# Designing a minibinder for phosphoglycolate phosphatase

The target is phosphoglycolate phosphatase from Kiloniella.

Target sequence: MTKRNVLVFDLDGTLIESAPDLALSLQILLKSEGRREPDLVEVKSMIGDGATKLVERGYAATGAALSKEELKEKVKKFLDIYSENLVVETHLYENCRRVLESLKAAGWKLLICTNKPYAPTLEIMNRFNLNGLFDKAVGGDSYTVKKPDPDHILKLLEETGFNPEQAIMIGDGVNDVLAAKNAGIPSILFTHGYGTEAAKAQNPDIIIDGFHQLESAISNLA

Starting binder sequence: SDDPNESPADREARKQRYVESFLRMLKLWKRRKAQLKEKRAEGDAEGAAEKKSEARSLRKALFYKMELIQRRFGDVSEYFTEADLEDDDDQ

The predicted pose of the binder on its target:
């Protein structure tokens, strides 16, 4: 008999609308080198696979692709810029805090599993005062693997004392649905994020449009 | 972009977040310039080259961000001085 009692959340496109600040940071980097600036819609399609992939895709879309060594340098520059643009336009999605507080009060344990690097993840959690709600967060650089590898979720659950049978994965992208599926964990997909079309094709267990629907969706899986 | 339903108070709060972000980038740039001088004093040519590249990139980012803020919100020169923007190493 398995009771679900732990929720694993993605960050970008799930808890926070962060694409404008990611886009601003990428645009500044690219423009500083004489490249065109991809617009917000284009940048949203690049988000979800971590900072290295975001930068790689930004350069590939705007000119000559980068070598491995060039990419390392540009990612470092991107993170310097982004570290000062983390919360300019970034905000929690509507009803996010209220629903998270309600879930915690109902006894749910809350975790973050994101492909975003850990340092900006922690700073965003501090800026939005989320540390009291989440027992643990891991970034794309916290382990040797990241989503869609199921071990990104499974190691987090093990470290916090939970089995996969106790968990629900909540995200907005392909990597969330695939990581959950490969881990044997049900998934809830938000449509307010960045990877909805491709993620739907991976057959998430429930699809919702906003936090106002999250508690009901969890109840249907619990 | 501009939200026609944004209140003047919300617009001012948004402007202040952009200005604060700019001022944090200014502080980071000054820190990279200080690190560059430190690496040169140590005789660390590789470290100095790295800090120079970082400082140059941040300076470009600062001016692009200032241009963006001023286009969107108008003149923001009241929040910093000309001395804050000086780069005695690139002159």
């Amino acid at each position: 008999m398995t009771k679900r009692n732990v929720l694993v959340f993605d960050l970008d496109g799930t808890l926070i609308e962060s694409a404008p600040d990611l886009a601003l940071s990428l645009q500044i980097l690219l423009k500083s080198e004489g490249r065109r600036e991809p617009d917000l819609v284009e940048v949203k399609s690049m988000i979800g696979d971590g900072a290295t992939k975001l930068v790689e895709r930004g350069y590939a879309a705007t000119g000559a692709a980068l070598s491995k060594e060039e990419l390392k340098e540009k990612v470092k520059k991107f993170l310097d810029i982004y570290s000062e643009n983390l919360v300019v336009e970034t905000h929690l999605y509507e009803n996010c805090r209220r629903v998270l507080e309600s879930l915690k009060a109902a006894g749910w344990k809350l975790l973050i599993c994101t492909n975003k690097p850990y340092a900006p993840t922690l700073e965003i959690m501090n800026r939005f005062n989320l540390n009291g709600l989440f027992d643990k967060a891991v970034g794309g650089d916290s382990y040797t693997v990241k989503k869609p590898d199921p071990d990104h979720i499974l190691k987090l659950l093990e470290e916090t004392g939970f089995n996969p049978e106790q968990a629900i994965m909540i995200g907005d992208g392909v990597n969330d649905v695939l990581a959950a599926k490969n881990a044997g964990i049900p998934s809830i997909l938000f449509t307010h994020g960045y990877g909805t079309e491709a993620a739907k094709a991976q057959n998430p267990d429930i699809i919702i449009d906003g936090f106002h629907q999250l508690e009901s969706a969890i109840s249907n899986l619990a | 972009s501009d939200d026609p339903n944004e209140s003047p108070a919300d617009r001012e709060a948004r402007k202040q977040r952009y200005v604060e972000s700019f001022l944090r980038m200014l502080k980071l740039w000054k820190r990279r310039k200080a690190q560059l001088k430190e690496k040169r004093a140590e005789g660390d040519a590789e470290g100095a080259a790295e800090k120079k590249s970082e400082a140059r990139s941040l300076r470009k980012a600062l001016f692009y961000k200032m241009e963006l803020i001023q286009r969107r919100f108008g003149d923001v020169s009241e929040y910093f001085t000309e001395a804050d923007l000086e780069d005695d190493d690139d002159q």

All structures and effects of sequence changes described here are computed predictions, not measurements.

## The two contact helices

Would glutamine in place of Lys65, on binder helix 2, make the starting design bind any differently?

Result: Yes, far more weakly, by prediction. Lys65 hydrogen-bonds to target Asn85, but the variant cannot be placed reliably on the target, so the cause is uncertain. The starting design remains the template, the best design so far, on which each variant is built and against which it is judged.

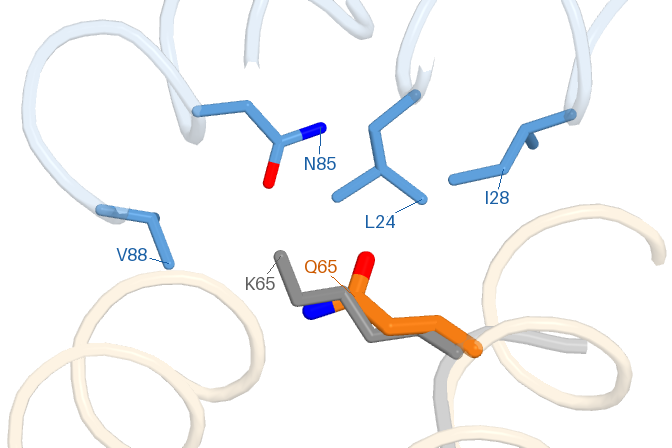
Glutamine (orange) in place of Lys65 (gray), overlaid on the template's pose near target Leu24, Ile28, Asn85 and Val88 (blue). Throughout, dashed lines are the polar contacts of just the one model drawn; the text counts only contacts that most of the models share.

Is leucine in place of Arg32, on binder helix 1, worth having?

Result: Probably not; binding is predicted to fall. Arginine forms a salt bridge with target Asp80, whereas uncharged leucine finds no lasting partner. Binder Leu28 also loses its contact with Asp80.

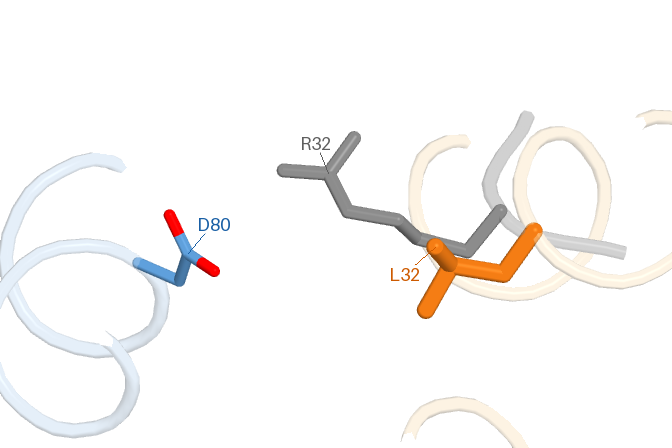
Leucine in place of Arg32, beside target Asp80.

Does tryptophan in place of Leu68, on binder helix 2, strengthen or weaken the complex?

Result: It is predicted to do neither. Both side chains rest against target Leu24. Binder Arg17 gains a salt bridge to target Glu89 and binder Met25 meets target Ile81, but without net benefit, so leucine stays.

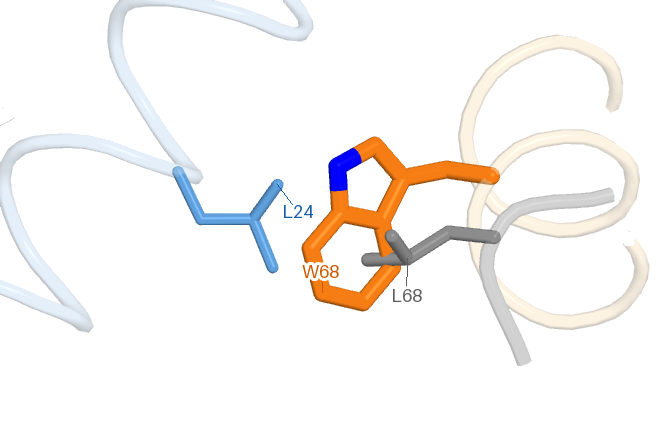
Tryptophan in place of Leu68, beside target Leu24.

## Around the target's Asp80, Glu84 and Glu89

Up, down or flat: where does binding go with lysine in place of Arg14 on binder helix 1?

Result: Down, in the prediction. Lysine keeps the salt bridge to target Glu89 and also lies against that residue, so the contacts do not explain the loss.

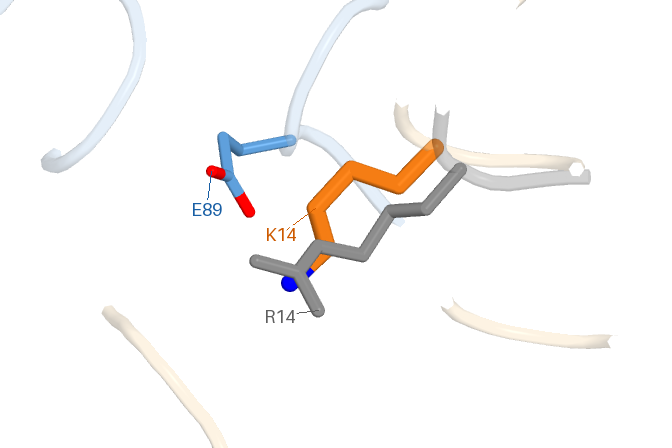
Lysine in place of Arg14, beside target Glu89.

Suppose binder helix 1 carries tyrosine in place of Ser21. What happens to binding?

Result: It is expected to weaken greatly. Serine hydrogen-bonds to the target's Glu84 backbone and to Asn85. The variant has no dependable bound arrangement, perhaps because a ring is too bulky for so close an approach.

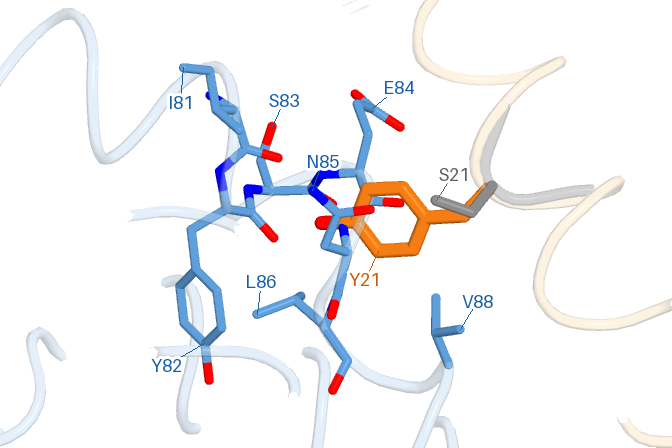
Tyrosine in place of Ser21, overlaid on the template's pose near target Ile81, Glu84, Asn85 and Val88.

Would a variant with histidine in place of Arg32 and lysine in place of Arg72 bind more weakly than the template, or more strongly?

Result: Probably neither; the predictions are roughly equal. Histidine trades the salt bridge with target Asp80 for a hydrogen bond, which may be an adequate substitute. On helix 2, Lys72 loses arginine's salt bridge to target Glu89. Neither replacement is kept.

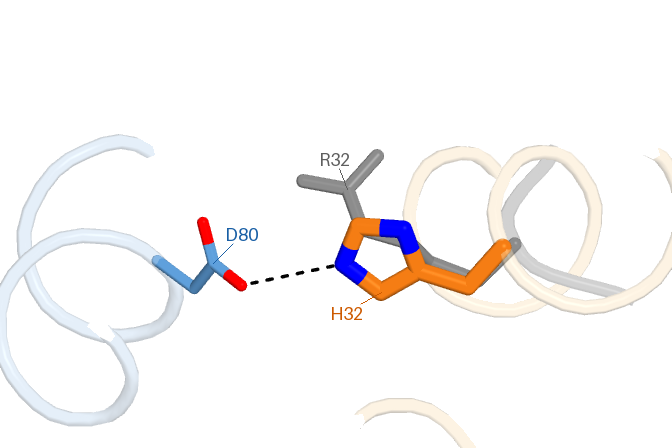
Histidine in place of Arg32, beside target Asp80.

Would proline in place of Arg14 change how the binder holds the target?

Result: Yes, the predicted hold is far weaker, and the binder's position becomes uncertain. Proline cannot reproduce the salt bridge to target Glu89 and, lacking a backbone amide hydrogen, may also disturb helix 1.

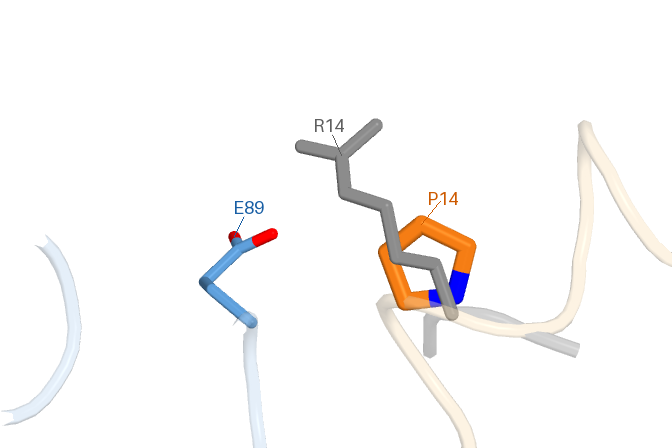
Proline in place of Arg14, beside target Glu89.

Is it worth giving the binder leucine in place of Tyr18 together with glutamate in place of Tyr64?

Result: Probably not; binding is predicted to fall sharply. Tyr18, on helix 1, lies against target Val88 and Glu89 and hydrogen-bonds to the latter. Tyr64, on helix 2, rests on target Lys31. No trustworthy complex emerges for the variant, and the loss cannot be assigned to either replacement.

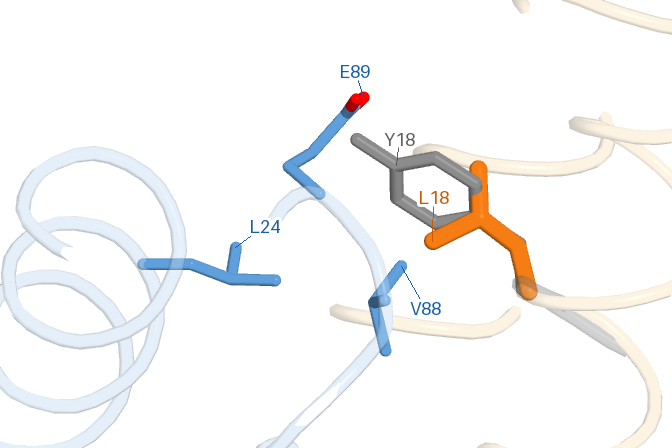
Leucine in place of Tyr18, overlaid on the template's pose near target Leu24, Val88 and Glu89.

Does arginine in place of binder Tyr18 strengthen or weaken the complex?

Result: It greatly weakens the modelled complex. A positive charge might seem suited to target Glu89, yet in this template it apparently cannot stand in for tyrosine's packing and hydrogen bond. The variant's placement is too uncertain to show why.

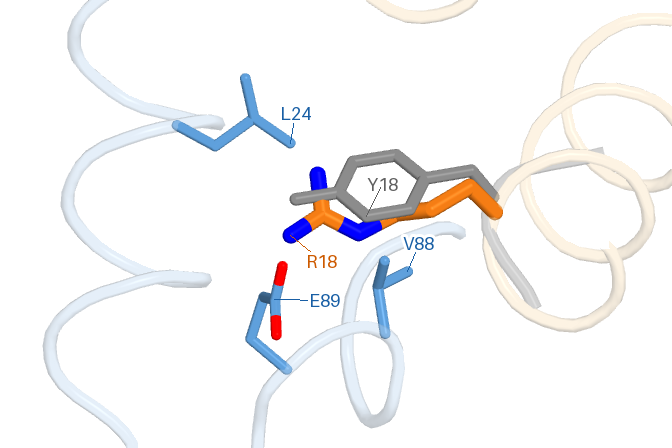
Arginine in place of Tyr18, overlaid on the template's pose near target Leu24, Val88 and Glu89.

Up, down or flat: how does histidine in place of binder Tyr18 affect binding?

Result: Far down, as computed, again with no reliable bound structure. The smaller ring may be unable to cover target Val88 while also reaching Glu89.

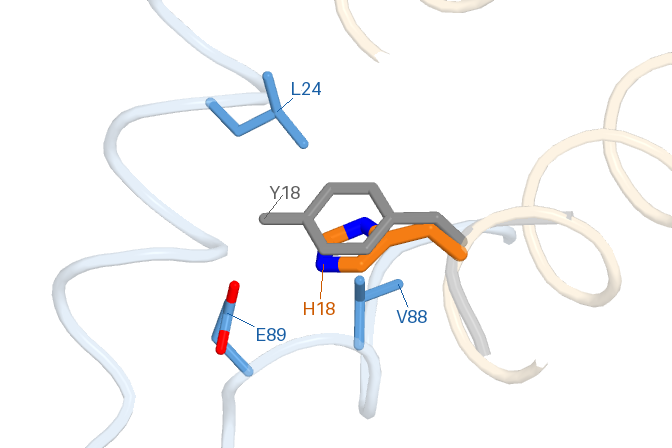
Histidine in place of Tyr18, overlaid on the template's pose near target Leu24, Val88 and Glu89.

Suppose the binder has serine in place of Arg32. How does binding respond?

Result: It is predicted to weaken. The salt bridge to target Asp80 disappears, and serine is probably too short to offer a hydrogen bond instead. Alongside the leucine and histidine variants, this suggests that the position needs a polar group that reaches Asp80.

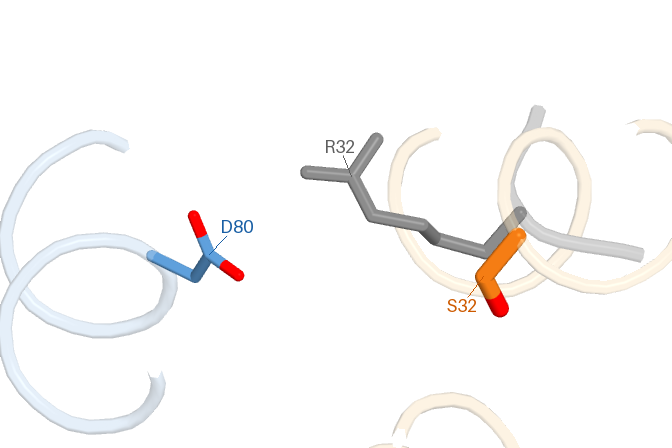
Serine in place of Arg32, beside target Asp80.

Would a variant with alanine in place of Ser21 and glutamate in place of Ala45 bind more weakly or more strongly?

Result: Probably neither; computed binding is about equal, and the template stands. Alanine gives up serine's hydrogen bonds and only grazes target Glu84, Asn85 and Val88, so small size may matter more than those bonds. Position 45, on helix 2, has no persistent target contact either way.

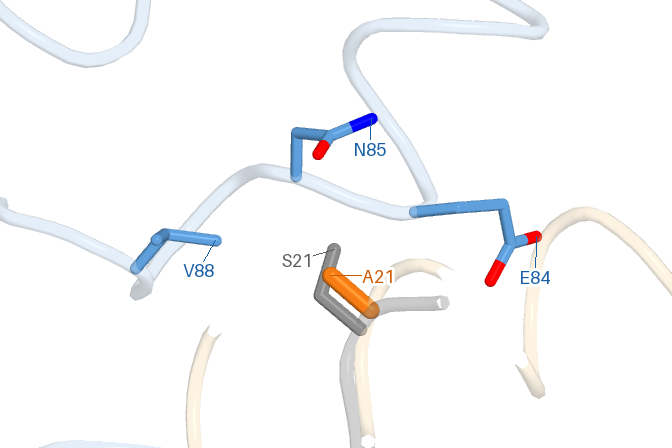
Alanine in place of Ser21, near target Glu84, Asn85 and Val88.

## The margins of the interface

Would proline in place of Glu78, in a binder loop, make any difference to binding?

Result: Yes, stronger binding is predicted, and this variant becomes the template. Neither residue steadily engages the target, although binder Ser53 gains a hydrogen bond to target Glu73. The effect may be indirect, through a stiffer loop or one less negative charge on a binder facing an acidic site.

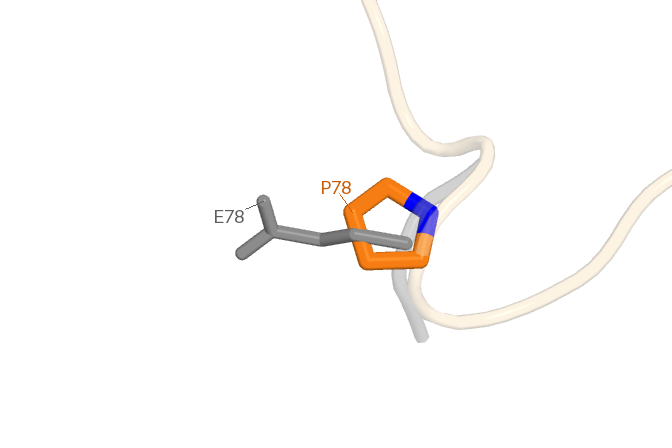
Proline in place of Glu78, with no target residue near enough to draw.

Are asparagine in place of Arg56 and lysine in place of Arg72, both on binder helix 2, worth adding?

Result: Probably not; a drop in binding is expected. Position 56 has no stable target partner before or after, and Lys72 loses what is now only a glancing contact with target Glu89. The bond from binder Ser53 to target Glu73 also goes, but these changes do not single out a cause.

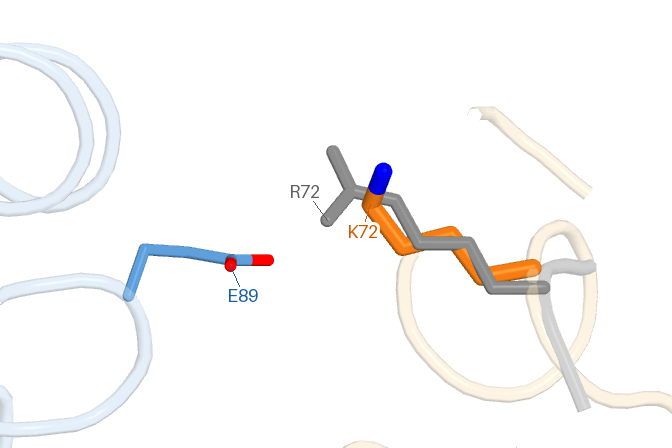
Lysine in place of Arg72, near target Glu89.

## The middle of the binding face

Does lysine in place of Leu28, on binder helix 1, strengthen or weaken the complex?

Result: It strengthens the predicted complex and joins Pro78 in the template. Leucine merely leans on target Asp80 and Glu84. Lysine forms salt bridges with both, still lies along Glu84, and hydrogen-bonds to the target's Ser83 and Asp80 backbone. Matching this acidic patch with a positive charge probably explains the gain. Binder Glu54 also no longer sits near the like-charged Asp80, though binder Ser53 loses its hydrogen bond.

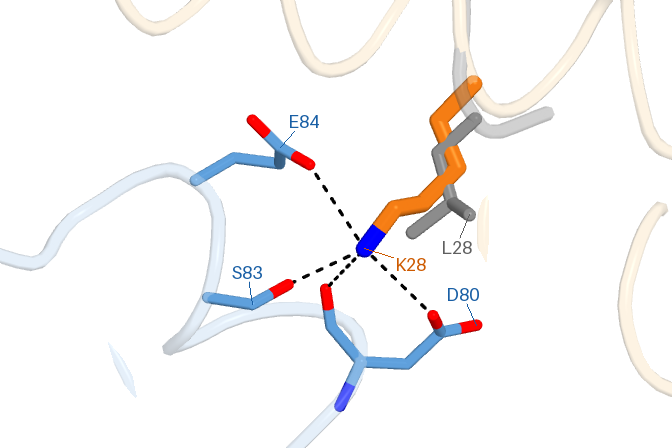
Lysine in place of Leu28, near target Asp80, Ser83 and Glu84.

Up, down or flat: what does asparagine in place of binder Ser21 do to binding?

Result: Steeply down, by prediction. Asparagine keeps the bond to the target's Glu84 backbone and touches Val88, but loses the bond to Asn85. Binder Arg24 also loses its salt bridge, backbone hydrogen bond and packing with Glu84, suggesting that even modest extra bulk at position 21 displaces a neighbour.

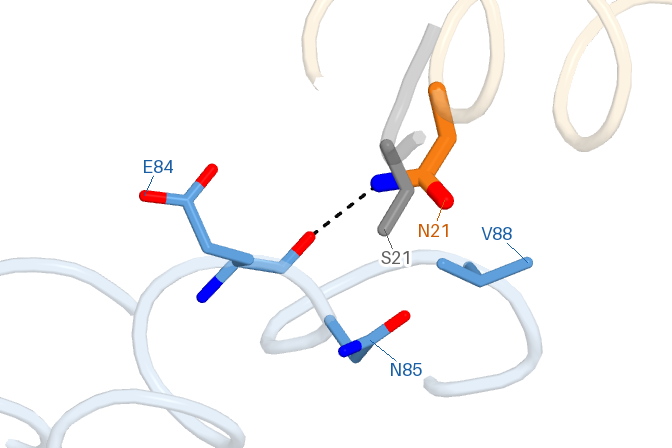
Asparagine in place of Ser21, near target Glu84, Asn85 and Val88.

Suppose the binder takes arginine in place of Tyr18 and phenylalanine in place of Lys65. What happens to binding?

Result: It is predicted to improve, and both replacements enter the template. Arg18 retains tyrosine's packing against target Val88 and Glu89, forms salt bridges with Asp21 and Glu89, touches Leu24 and hydrogen-bonds to Asn85. Phe65 gives up lysine's hydrogen bond to target Asn85 but nestles against that residue and Leu24, while keeping contact with Ile28. Binder Lys60 and Tyr64 gain contacts with target Ser32, as Tyr64 leaves target Ile28 and Glu37.

Arg18 alone fares very badly in the starting design, so context matters. Phe65 may supply nonpolar packing while Arg18 takes over the bond to Asn85, but Lys28 and Pro78 are now present too, and no variant separates these contributions.

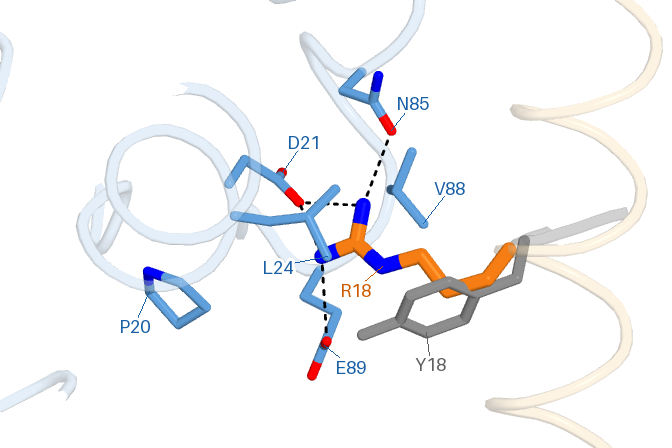
Arginine in place of Tyr18, near target Asp21, Leu24, Asn85, Val88 and Glu89.

Would a variant with lysine in place of Arg18 bind more weakly than the template, or more strongly?

Result: More weakly, the prediction suggests, so arginine stays. Lysine keeps the contact with target Leu24 and the Glu89 salt bridge but loses Asp21, Asn85 and Val88. Arginine's broad guanidinium group can probably serve more partners at once. Elsewhere, binder Arg17 takes over from Arg14 in pairing with Glu89, binder Lys60 loses its bond to the target's Ser32 backbone, and binder Phe65 parts from Asn85.

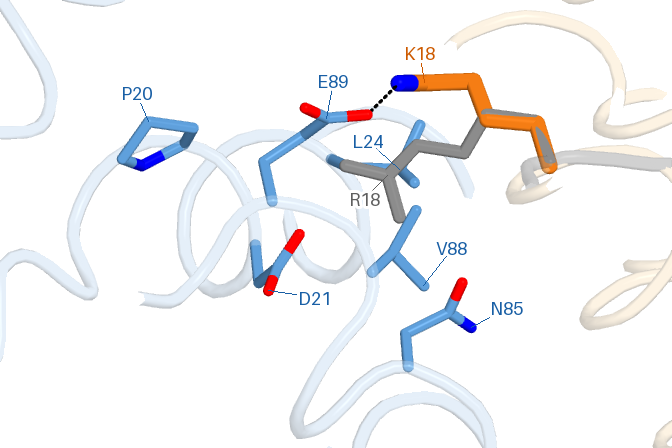
Lysine in place of Arg18, near target Asp21, Leu24, Asn85, Val88 and Glu89.

## The whole interface

The best design overall carries Arg18, Lys28, Phe65 and Pro78, and is predicted to bind far better than the starting design.

Final binder sequence: SDDPNESPADREARKQRRVESFLRMLKKWKRRKAQLKEKRAEGDAEGAAEKKSEARSLRKALFYFMELIQRRFGDVSPYFTEADLEDDDDQ

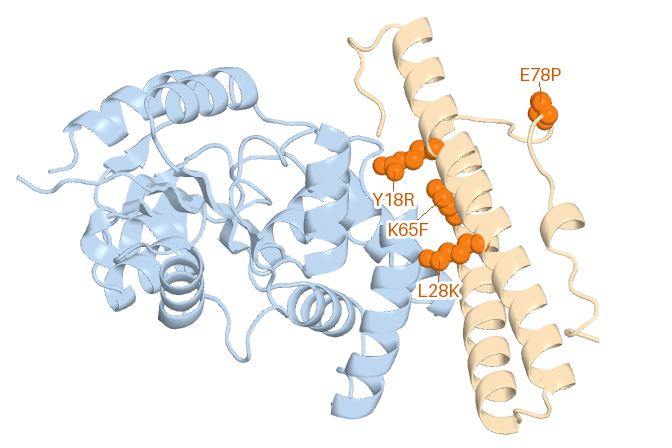
The final complex, with the target pale blue, the binder pale orange and the replaced side chains as orange spheres.

The predictions favor long, positively charged side chains along binder helix 1, facing the target's acids: Arg14 at Glu89, Arg18 between Asp21 and Glu89, Arg24 at Glu84, Lys28 between Asp80 and Glu84, and Arg32 at Asp80. Among them, position 21 is best kept small, as serine or possibly alanine. On helix 2, they favor nonpolar Phe65 over target Leu24 and Ile28, with leucine or tryptophan alongside at position 68. Arg18 and Phe65 are supported only as a pair, in a binder that already has Lys28 and the loop residue Pro78.

The predictions argue against bulk at position 21, proline at 14, glutamine at 65, side chains at 32 that cannot bond to target Asp80, and replacing Tyr18 alone with arginine or histidine. They also warn against treating lysine as equivalent to arginine at positions 14 and 18, where keeping the charge is not enough.